The binder covers a patch on a nuclease from Bacillaceae where the N-terminal loop, a nearby helical stretch and a loop toward the C-terminus come together. It is a 92-residue helical minibinder, and it meets this surface mostly with its second helix, helped by the first and fourth.

Target sequence: MFAEYRTKPYVILCYEALFRCLLERYRTNEILIADYNRYYAGFRGEKDVDYKLALYPHNDFLIHPDIRLKNFNHYFQIDTLILTKKFFCILEIKNISGELEYDPVLRQLIQKKGEVENGYKDPILQAEAQKVNLVTWLQKFNINIPVETISVISNPSTIIRIKEGDTEIYNKLIHAESLHEHLDKLSLKYTKDVLTKSTINKISNTILNENTPYLPNLFKTYNISEHHLIKGIQCPNCQHYPINRLYKKWFCPKCSTINHKAHERVILDYFLLYKNTITNKKCRQLLQITSGRTAYVILNSMKLSQTGKNSAREYHAPLLKNFPQNSDFLSRNRSILDFNNKNKSEIEDKFYLN

Starting binder: MKKFKSAEELIEFIKREFKKAEKVNPEAAAYVAIYLFDEAAEFVKYGNLPVSREQLERMKELIREIYERVKDKAPEHLRFKLEEAYENFMSI

Predicted starting complex, target first:
């Protein structure tokens, strides 16, 4: 059973919001596009492994995708955590293309892609580090359960070569296509219930309550300032900005298109790029409207949580899982993101500029 | 991850993979349906191949059939995401 469905993490939502908010001439930055593609590839790999887990015929797995927990003053991240009564299993997921060579003596993973060689951190060591963090976090439950780790290569076309054929390495670094076989091996290794269903549910609920997704600051990362950004709302049809607020609707003065909800994406993008609260005053500035009543109606129509009174009233971002998953910017500006590339898995590495 | 050479190849993939998931249990069927609806939306919106009006309607018919088979059996914690993925595709 999945505790939650894996949705886009903040980092992806933030990049997509940034592409919507940047002036067109700044959307073509190759570093920005390459960084987005790497994060998106990571998310795809994790989602593809979730798909394989969903098809695994096991009734007692409780699966937590994409968790970030805190030990004292330090956060740790687990791509996928499997809870059972008999053992826990951490999946560390890597979406790396080409030919991978693992050196167990140097504890190094080398990607060979044509003439280029790239060094990666040892995924087995990374998974073991998260095991140490998880075991520390579990101490508050006064339990002792075996914790297994598996590093999973999600790209099926990747070639994995291991210099020294230790059997343990082949159990720790695998293709996603063999995940079911390795889960079967773990179920054969661990035959006794260590925990009750009640204790598993308590641990699971604590994970959900303590989970703290990371919200990056892309304006700081890329040194983005106000002059890089579209002001007001951009017409979804002809790209003119700003469009005008009329009674209960938005009107494009260039192409006469009418839109009733154009403000919603802009306000959601504000939460992703600026901060997780907005005031009536900031909403007016963001949408380029003058009426406090209009901003009040707009903000309340979005059913956002609120705190404070009068001029101190703040409207809060939705939870991460409740952000829209669709990326409407791609449908308007496909040439920027090069969806004309015939290989979708390779789009991550290349975008063409107009 | 999977590259599709045509809309017809995607349709056959959706049929095959949903049939597998339906044999496992209701949660697997719901989870895989959400995954497949998202894959179909990505293919139509962001794929390299144009999709005809007729092909889109065939996809909508298949996705509607799957949704109707799953919606009442889906676990409570997946029902919102299932409906969201369905409505997102059907709005294309």
């Amino acid at each position: 059973m999945f505790a939650e469905y894996r949705t886009k993490p903040y980092v992806i939502l933030c990049y997509e919001a940034l592409f919507r908010c940047l002036l067109e001439r700044y959307r073509t930055n190759e570093i920005l596009i390459a960084d987005y593609n790497r994060y998106y590839a990571g998310f795809r790999g994790e989602k593809d492994v979730d798909y394989k887990l969903a098809l695994y015929p096991h009734n007692d797995f409780l699966i937590h995708p994409d968790i970030r927990l805190k030990n004292f003053n330090h956060y740790f991240q687990i791509d996928t955590l499997i809870l059972t009564k008999k053992f826990f299993c951490i999946l560390e997921i890597k979406n790396i293309s080409g030919e991978l060579e693992y050196d167990p003596v140097l504890r190094q993973l080398i990607q060979k892609k044509g003439e280029v060689e790239n060094g990666y951190k040892d995924p087995i060591l990374q998974a073991e580090a998260q095991k140490v963090n998880l075991v520390t976090w579990l101490q508050k439950f006064n339990i002792n359960i075996p914790v297994e780790t598996i590093s999973v290569i999600s790209n099926p076309s990747t070639i994995i070569r291991i210099k020294e054929g230790d059997t343990e390495i082949y159990n720790k670094l695998i293709h996603a296509e063999s995940l079911h076989e390795h889960l079967d091996k773990l179920s054969l290794k661990y035959t006794k219930d260590v925990l009750t269903k009640s204790t598993i549910n308590k641990i699971s609920n604590t994970i959900l309550n303590e989970n703290t997704p990371y919200l990056p600051n892309l304006f700081k990362t890329y040194n983005i300032s106000e002059h890089h950004l579209i002001k007001g709302i951009q017409c979804p049809n002809c790209q003119h900005y700003p469009i005008n607020r009329l009674y209960k609707k938005w009107f494009c003065p260039k192409c006469s298109t009418i839109n009733h909800k154009a403000h919603e994406r802009v306000i959601l993008d504000y939460f992703l790029l600026y901060k997780n609260t907005i005031t009536n005053k900031k909403c007016r500035q963001l949408l380029q409207i003058t009426s406090g009543r209009t901003a009040y109606v707009i903000l309340n129509s979005m059913k956002l949580s609120q705190t404070g009174k009068n001029s101190a009233r703040e409207y809060h971002a939705p939870l991460l899982k409740n952000f829209p998953q669709n990326s409407d910017f791609l449908s308007r500006n496909r040439s920027i993101l090069d969806f004309n590339n015939k290989n979708k898995s390779e789009i991550e590495d290349k975008f063409y500029l107009n | 991850m999977k590259k599709f050479k045509s809309a017809e190849e995607l349709i056959e993939f959706i049929k095959r993979e949903f049939k597998k998931a339906e044999k496992v249990n209701p949660e697997a069927a719901a989870y895989v349906a959400i995954y497949l609806f998202d894959e179909a939306a990505e293919f139509v919106k962001y794929g390299n191949l144009p999709v005809s009006r007729e092909q889109l309607e065939r996809m909508k018919e298949l996705i509607r059939e799957i949704y109707e088979r799953v919606k009442d059996k889906a676990p409570e914690h997946l029902r919102f995401k299932l409906e969201e993925a369905y409505e997102n595709f059907m709005s294309i």

Every structure and outcome here is a computer model's prediction, and none is a laboratory measurement. Each mutant is compared with the parent, meaning the best design so far, and swaps always refer to binder residues.

The first mutant is N48->S + E84->H. In the parent, loop residue N48 grazes the target's N340, and E84 on the fourth helix grazes the target's Q325. The predicted effect on binding is negative, so the parent stays. Neither new side chain finds a lasting contact, the binder settles differently, and its E42 loses a salt bridge to the target's R44. That loss may matter more than the faint contacts at the swapped sites, but we cannot tell which swap causes it.

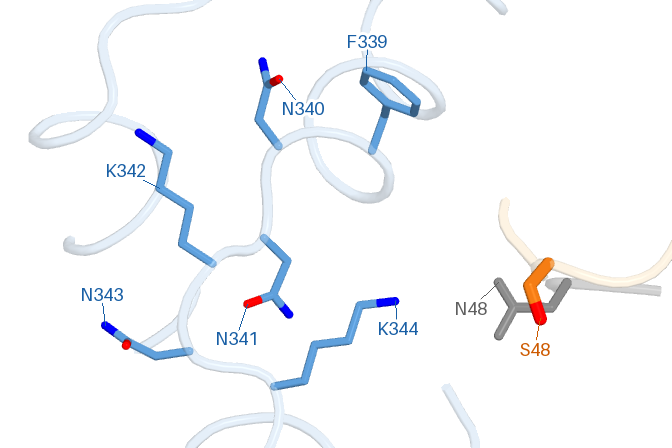
N48->S beside target residues F339 to K344, with the old side chain in gray, the new one in orange and the target's residues in blue. Here and below, any dashes link polar atoms that lie close in one sampled model; the description keeps to bonds found in a majority of the models.

Next comes Y35->G + K45->Q, both on the second helix. Y35 lies against the target's K47 and Y51 and hydrogen-bonds to its D48, while K45 only brushes the target's N326 and R334. This mutant is predicted to bind less favorably than the parent and is dropped. The binder moves, leaving G35 faintly touching the target's Y5 and Q45 with a backbone hydrogen bond to the target's R334. Glycine removes both ring and hydroxyl and tends to destabilize helices, making it the likelier culprit, though the swaps are not tested apart.

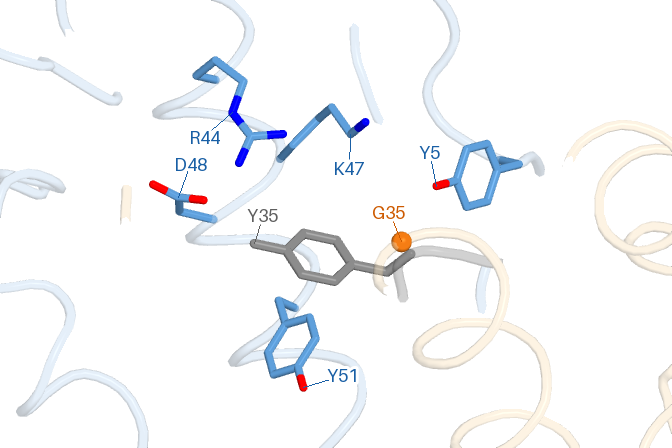
Y35->G with target residues Y5, R44, K47, D48 and Y51.

Y31->W changes a second-helix tyrosine that rests against the target's F2, Y5, D50 and A54 and hydrogen-bonds to that aspartate. The mutant is predicted to be about as effective a binder as the parent, which is kept. Tryptophan retains those neighbors and adds the target's Y51, but gives up the hydrogen bond. As the binder repositions, its V32 leaves the target's L55 and its E42 loses the bridge to the target's R44. Gains and losses plausibly cancel.

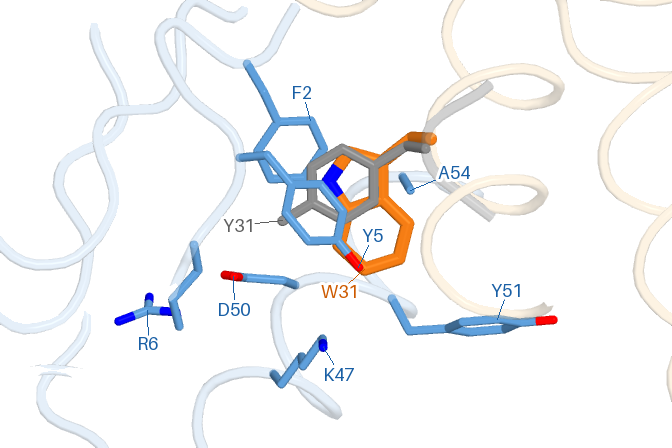
Y31->W among target residues F2, Y5, R6, K47, D50, Y51 and A54.

The fourth helix is altered by L78->F + E84->D, where L78 leans on the target's Y5 and E84 skims the target's Q325. The modelled grip stays about as it was, and neither swap is kept. F78 reaches the target's F2 as well as Y5, while the shorter D84 has no persistent partner. The added aromatic contact brings no evident net gain in this pairing.

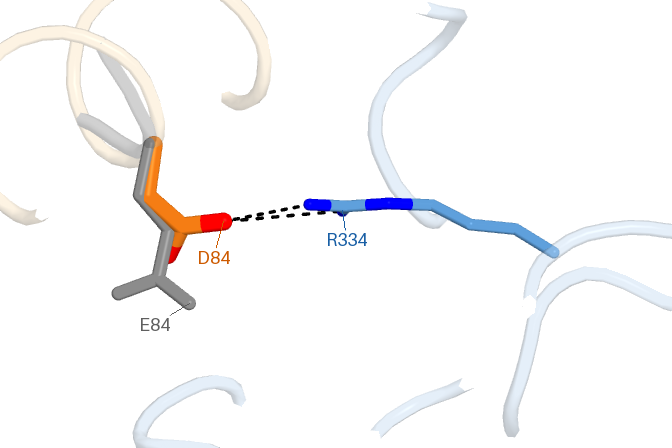
E84->D near the target's R334, with the old binder superimposed on the new pose.

N48->L returns to the loop asparagine that grazes the target's N340. Predicted affinity turns out essentially unchanged, so the parent stands. Leucine makes no stable contact, suggesting that the asparagine's light touch contributes little.

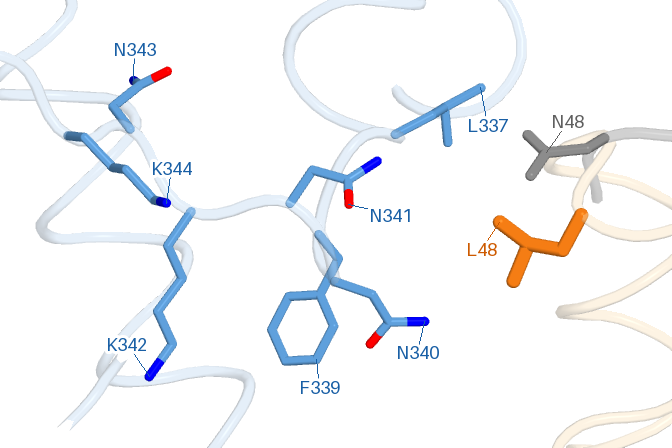
N48->L beside target residues L337 and F339 to K344.

The next change is Y31->T, replacing the ring that contacts the target's F2, Y5, D50 and A54. The computed hold is neither appreciably tighter nor looser, and the swap is set aside. Threonine touches only the target's Y5 and A54 and loses the hydrogen bond to its D50. Since both a larger and a smaller residue are tolerated, the tyrosine and its hydrogen bond seem dispensable.

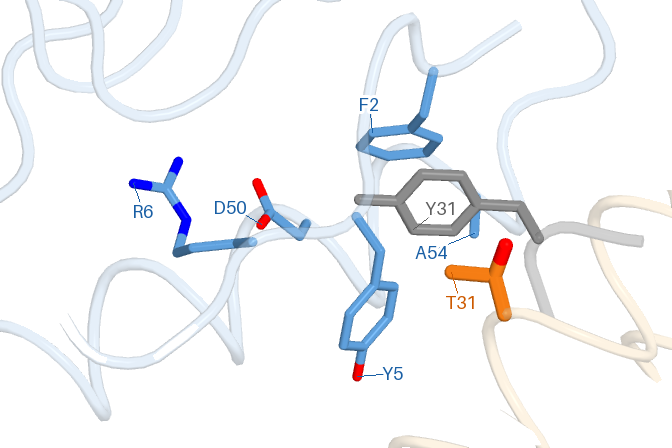
Y31->T with target residues F2, Y5, R6, D50 and A54.

G47->L adds a side chain at a loop position with no regular target contact. Its predicted effect on binding is neutral, and the parent remains. The binder shifts, L47 meets the target's Y352, and the binder's Y46 picks up the target's L337. These contacts involve the target's C-terminal tail, which may be too mobile to offer much support.

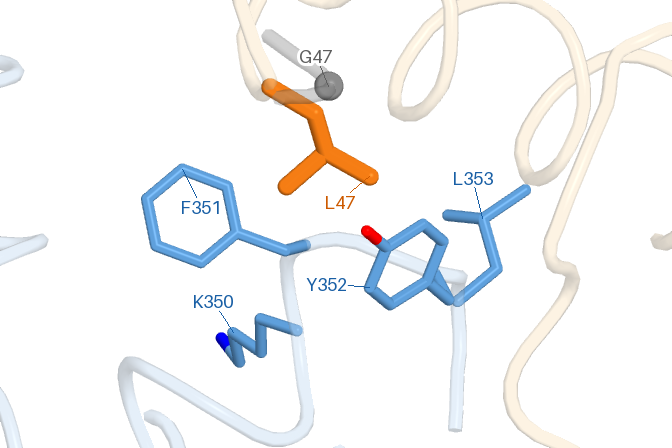
G47->L beside target residues K350, F351, Y352 and L353.

In Y46->W + L78->M, the old Y46 ends the second helix, touching the target's L330 and hydrogen-bonding to the backbone of its S327, while L78 rests on the target's Y5. The modelled complex is about as favorable as the parent's, so neither swap carries forward. W46 lies along the target's R332, N333 and L337, M78 scarcely reaches the target's Y5, and the binder's H77 gains contact with the target's E4. This looks like an even exchange.

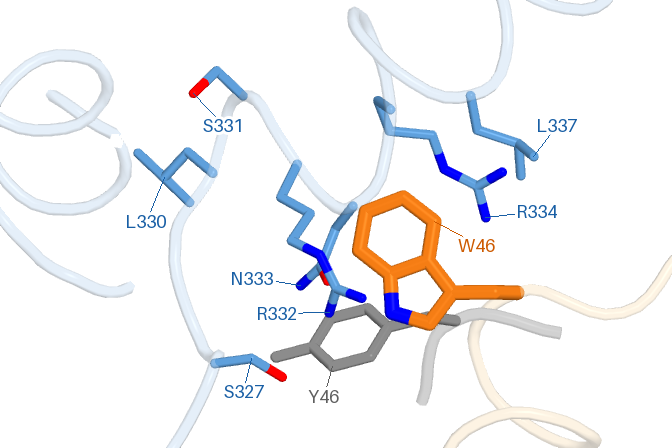
Y46->W with target residues S327, L330 to R334 and L337.

G47->S puts a small polar group on the loop glycine, which has no lasting partner on the target. The mutant is expected to bind about as well as the parent and is not adopted. S47 brushes the target's N341, and the binder's Y46 again gains the target's L337. With leucine and serine faring alike, this position appears permissive.

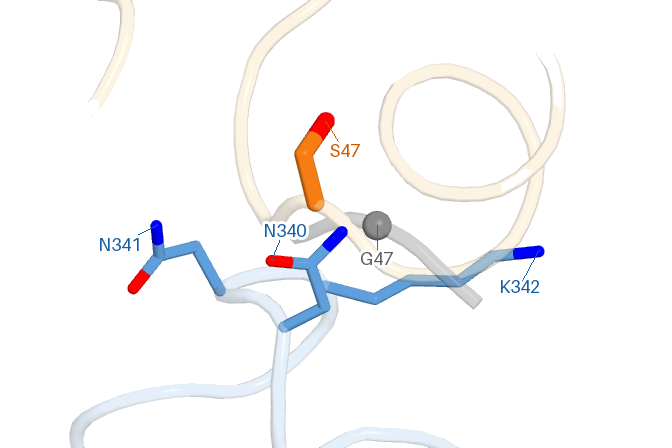
G47->S beside target residues N340, N341 and K342.

E27->N + E39->D shortens two side chains on the second helix. E27 touches the target's M1 and hydrogen-bonds to the backbone of its M1 and F2, while E39 forms a salt bridge with the target's R44. The modelled grip tightens, and this mutant becomes the parent. N27 keeps the contact with the target's M1 and the bond to its F2 backbone, and D39 keeps the salt bridge.

Elsewhere, the binder's own M1 gains a backbone hydrogen bond to the target's D48, and the binder's Y31 bonds to the backbone of the target's R6. The binder's V24 also takes over from V32 against the target's L55. Shorter side chains may let the helix seat more snugly while preserving its polar links, but the credit belongs to the pair.

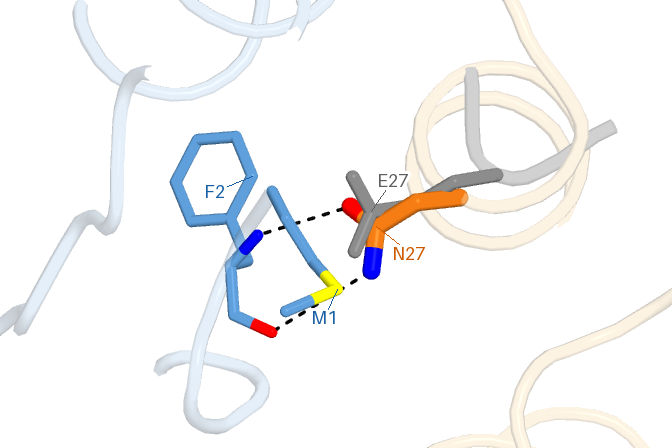
E27->N with the target's M1 and F2.

On this parent comes N27->F + V32->T. N27 touches the target's M1 and bonds to its F2 backbone, and V32, also on the second helix, sits against the target's Y51. Predicted affinity turns out much lower, and both swaps are discarded. F27 contacts the target's F2 but has no side-chain group for the hydrogen bond, while T32 still meets the target's Y51. The binder's M1, V24 and Y31 lose their links to the target's R44, L55 and R6, respectively. A bulky ring at a polar site, or a hydroxyl in a nonpolar contact, could be responsible.

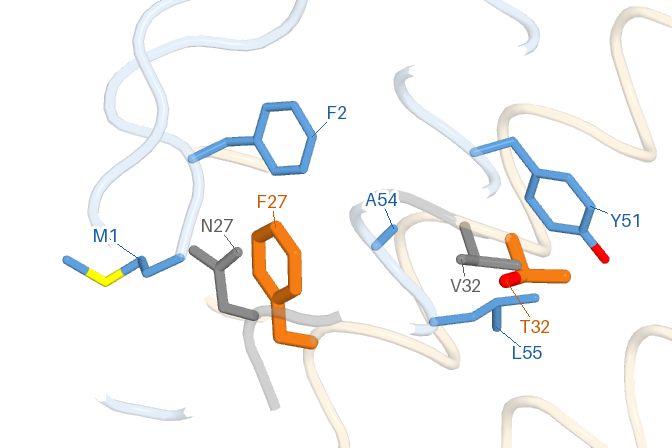
N27->F + V32->T with target residues M1, F2, Y51, A54 and L55.

The next change is Y31->I. In the current parent, Y31 contacts the target's F2, Y5 and D50 and hydrogen-bonds to its D50 and R6 backbone. The computed hold is tighter, making this mutant the new parent. I31 touches only the target's F2 and Y5, and the binder reseats. Its K20, N27 and A28 gain contacts with the target's L55, F2 and A54, respectively, while its E17 leaves the target's Y51 and its I34 leaves the target's Y5.

A compact nonpolar side chain probably suits the two target rings while letting neighboring residues close in. Small size alone may not suffice, since threonine was neutral, although that test used the earlier parent.

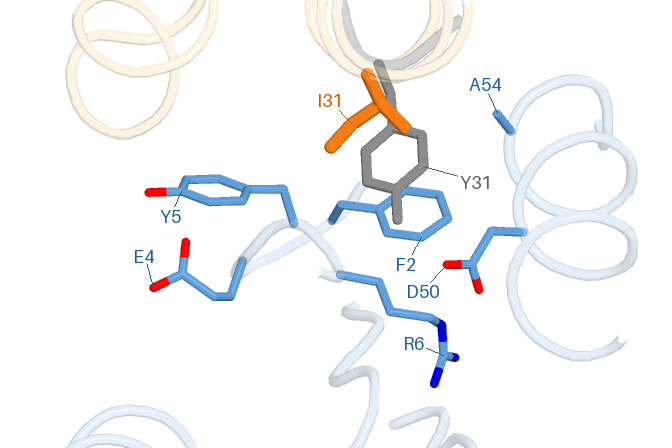
Y31->I with target residues F2, E4, Y5, R6, D50 and A54.

Y35->W + E84->Y changes two residues that are now closely engaged. Y35 nestles among the target's R6, K47, D50 and Y51, with hydrogen bonds to R6's backbone, to D50 and, through its own backbone, to Y51. E84 contacts the target's S331 and forms a salt bridge with its R334. The predicted effect on binding is strongly negative, so the parent stays.

W35 touches the target's Y5, K47, D50, Y51 and A54 without those hydrogen bonds, and Y84 merely skims the target's P324 to N326. The binder shifts, regaining the earlier contacts of its E17 and I34 but losing those of its M1 and K20. Extra ring surface apparently cannot replace the polar links, though either swap might dominate.

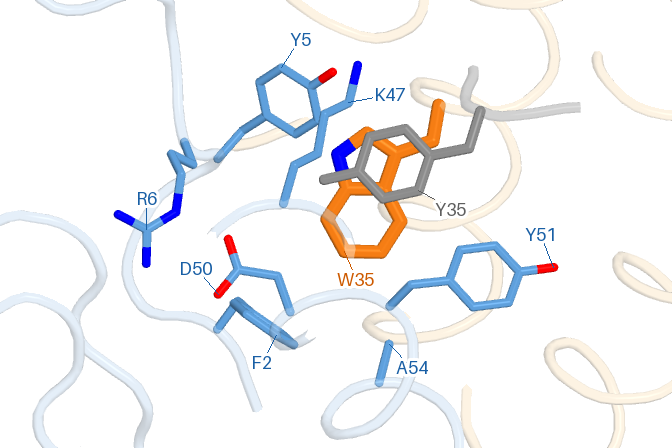
Y35->W among target residues F2, Y5, R6, K47, D50, Y51 and A54.

The best design overall carries E27->N + Y31->I + E39->D. It is predicted to bind far better than the starting binder, and its interface is modelled with confidence.

Final binder: MKKFKSAEELIEFIKREFKKAEKVNPNAAAIVAIYLFDDAAEFVKYGNLPVSREQLERMKELIREIYERVKDKAPEHLRFKLEEAYENFMSI

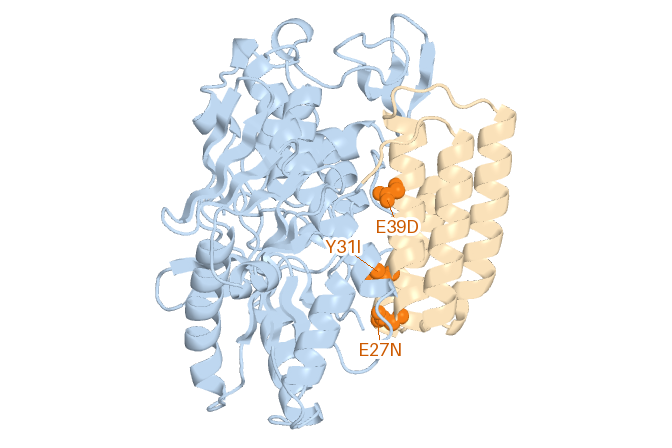
The whole final complex, with the target in pale blue, the binder in pale orange and the side chains that differ from the start as orange spheres.

For this target, the predictions favor a closely seated second helix. Binder position 31 does best with a compact hydrophobe against the target's F2 and Y5, supported by small nonpolar residues at 24, 28 and 32 against the target's L55, A54 and Y51. Tyrosine at binder position 35 combines ring contacts with hydrogen bonds to the target's D50 and R6 backbone. A short amide at 27, bonding to the target's F2 backbone, and a short acid at 39, pairing with the target's R44 and K47, are favored together.

Around this core, the binder's E42 and E84 pair with the target's K8 and R334, although E42 also lies near the like-charged target residue E16. The predictions argue against trading the polar links at binder positions 27, 35 and 84 for bulkier rings, or stripping 35 to glycine, with the caution that each was tested alongside another swap. Reaching for the target's tail from binder positions 46 to 48 brings no predicted gain.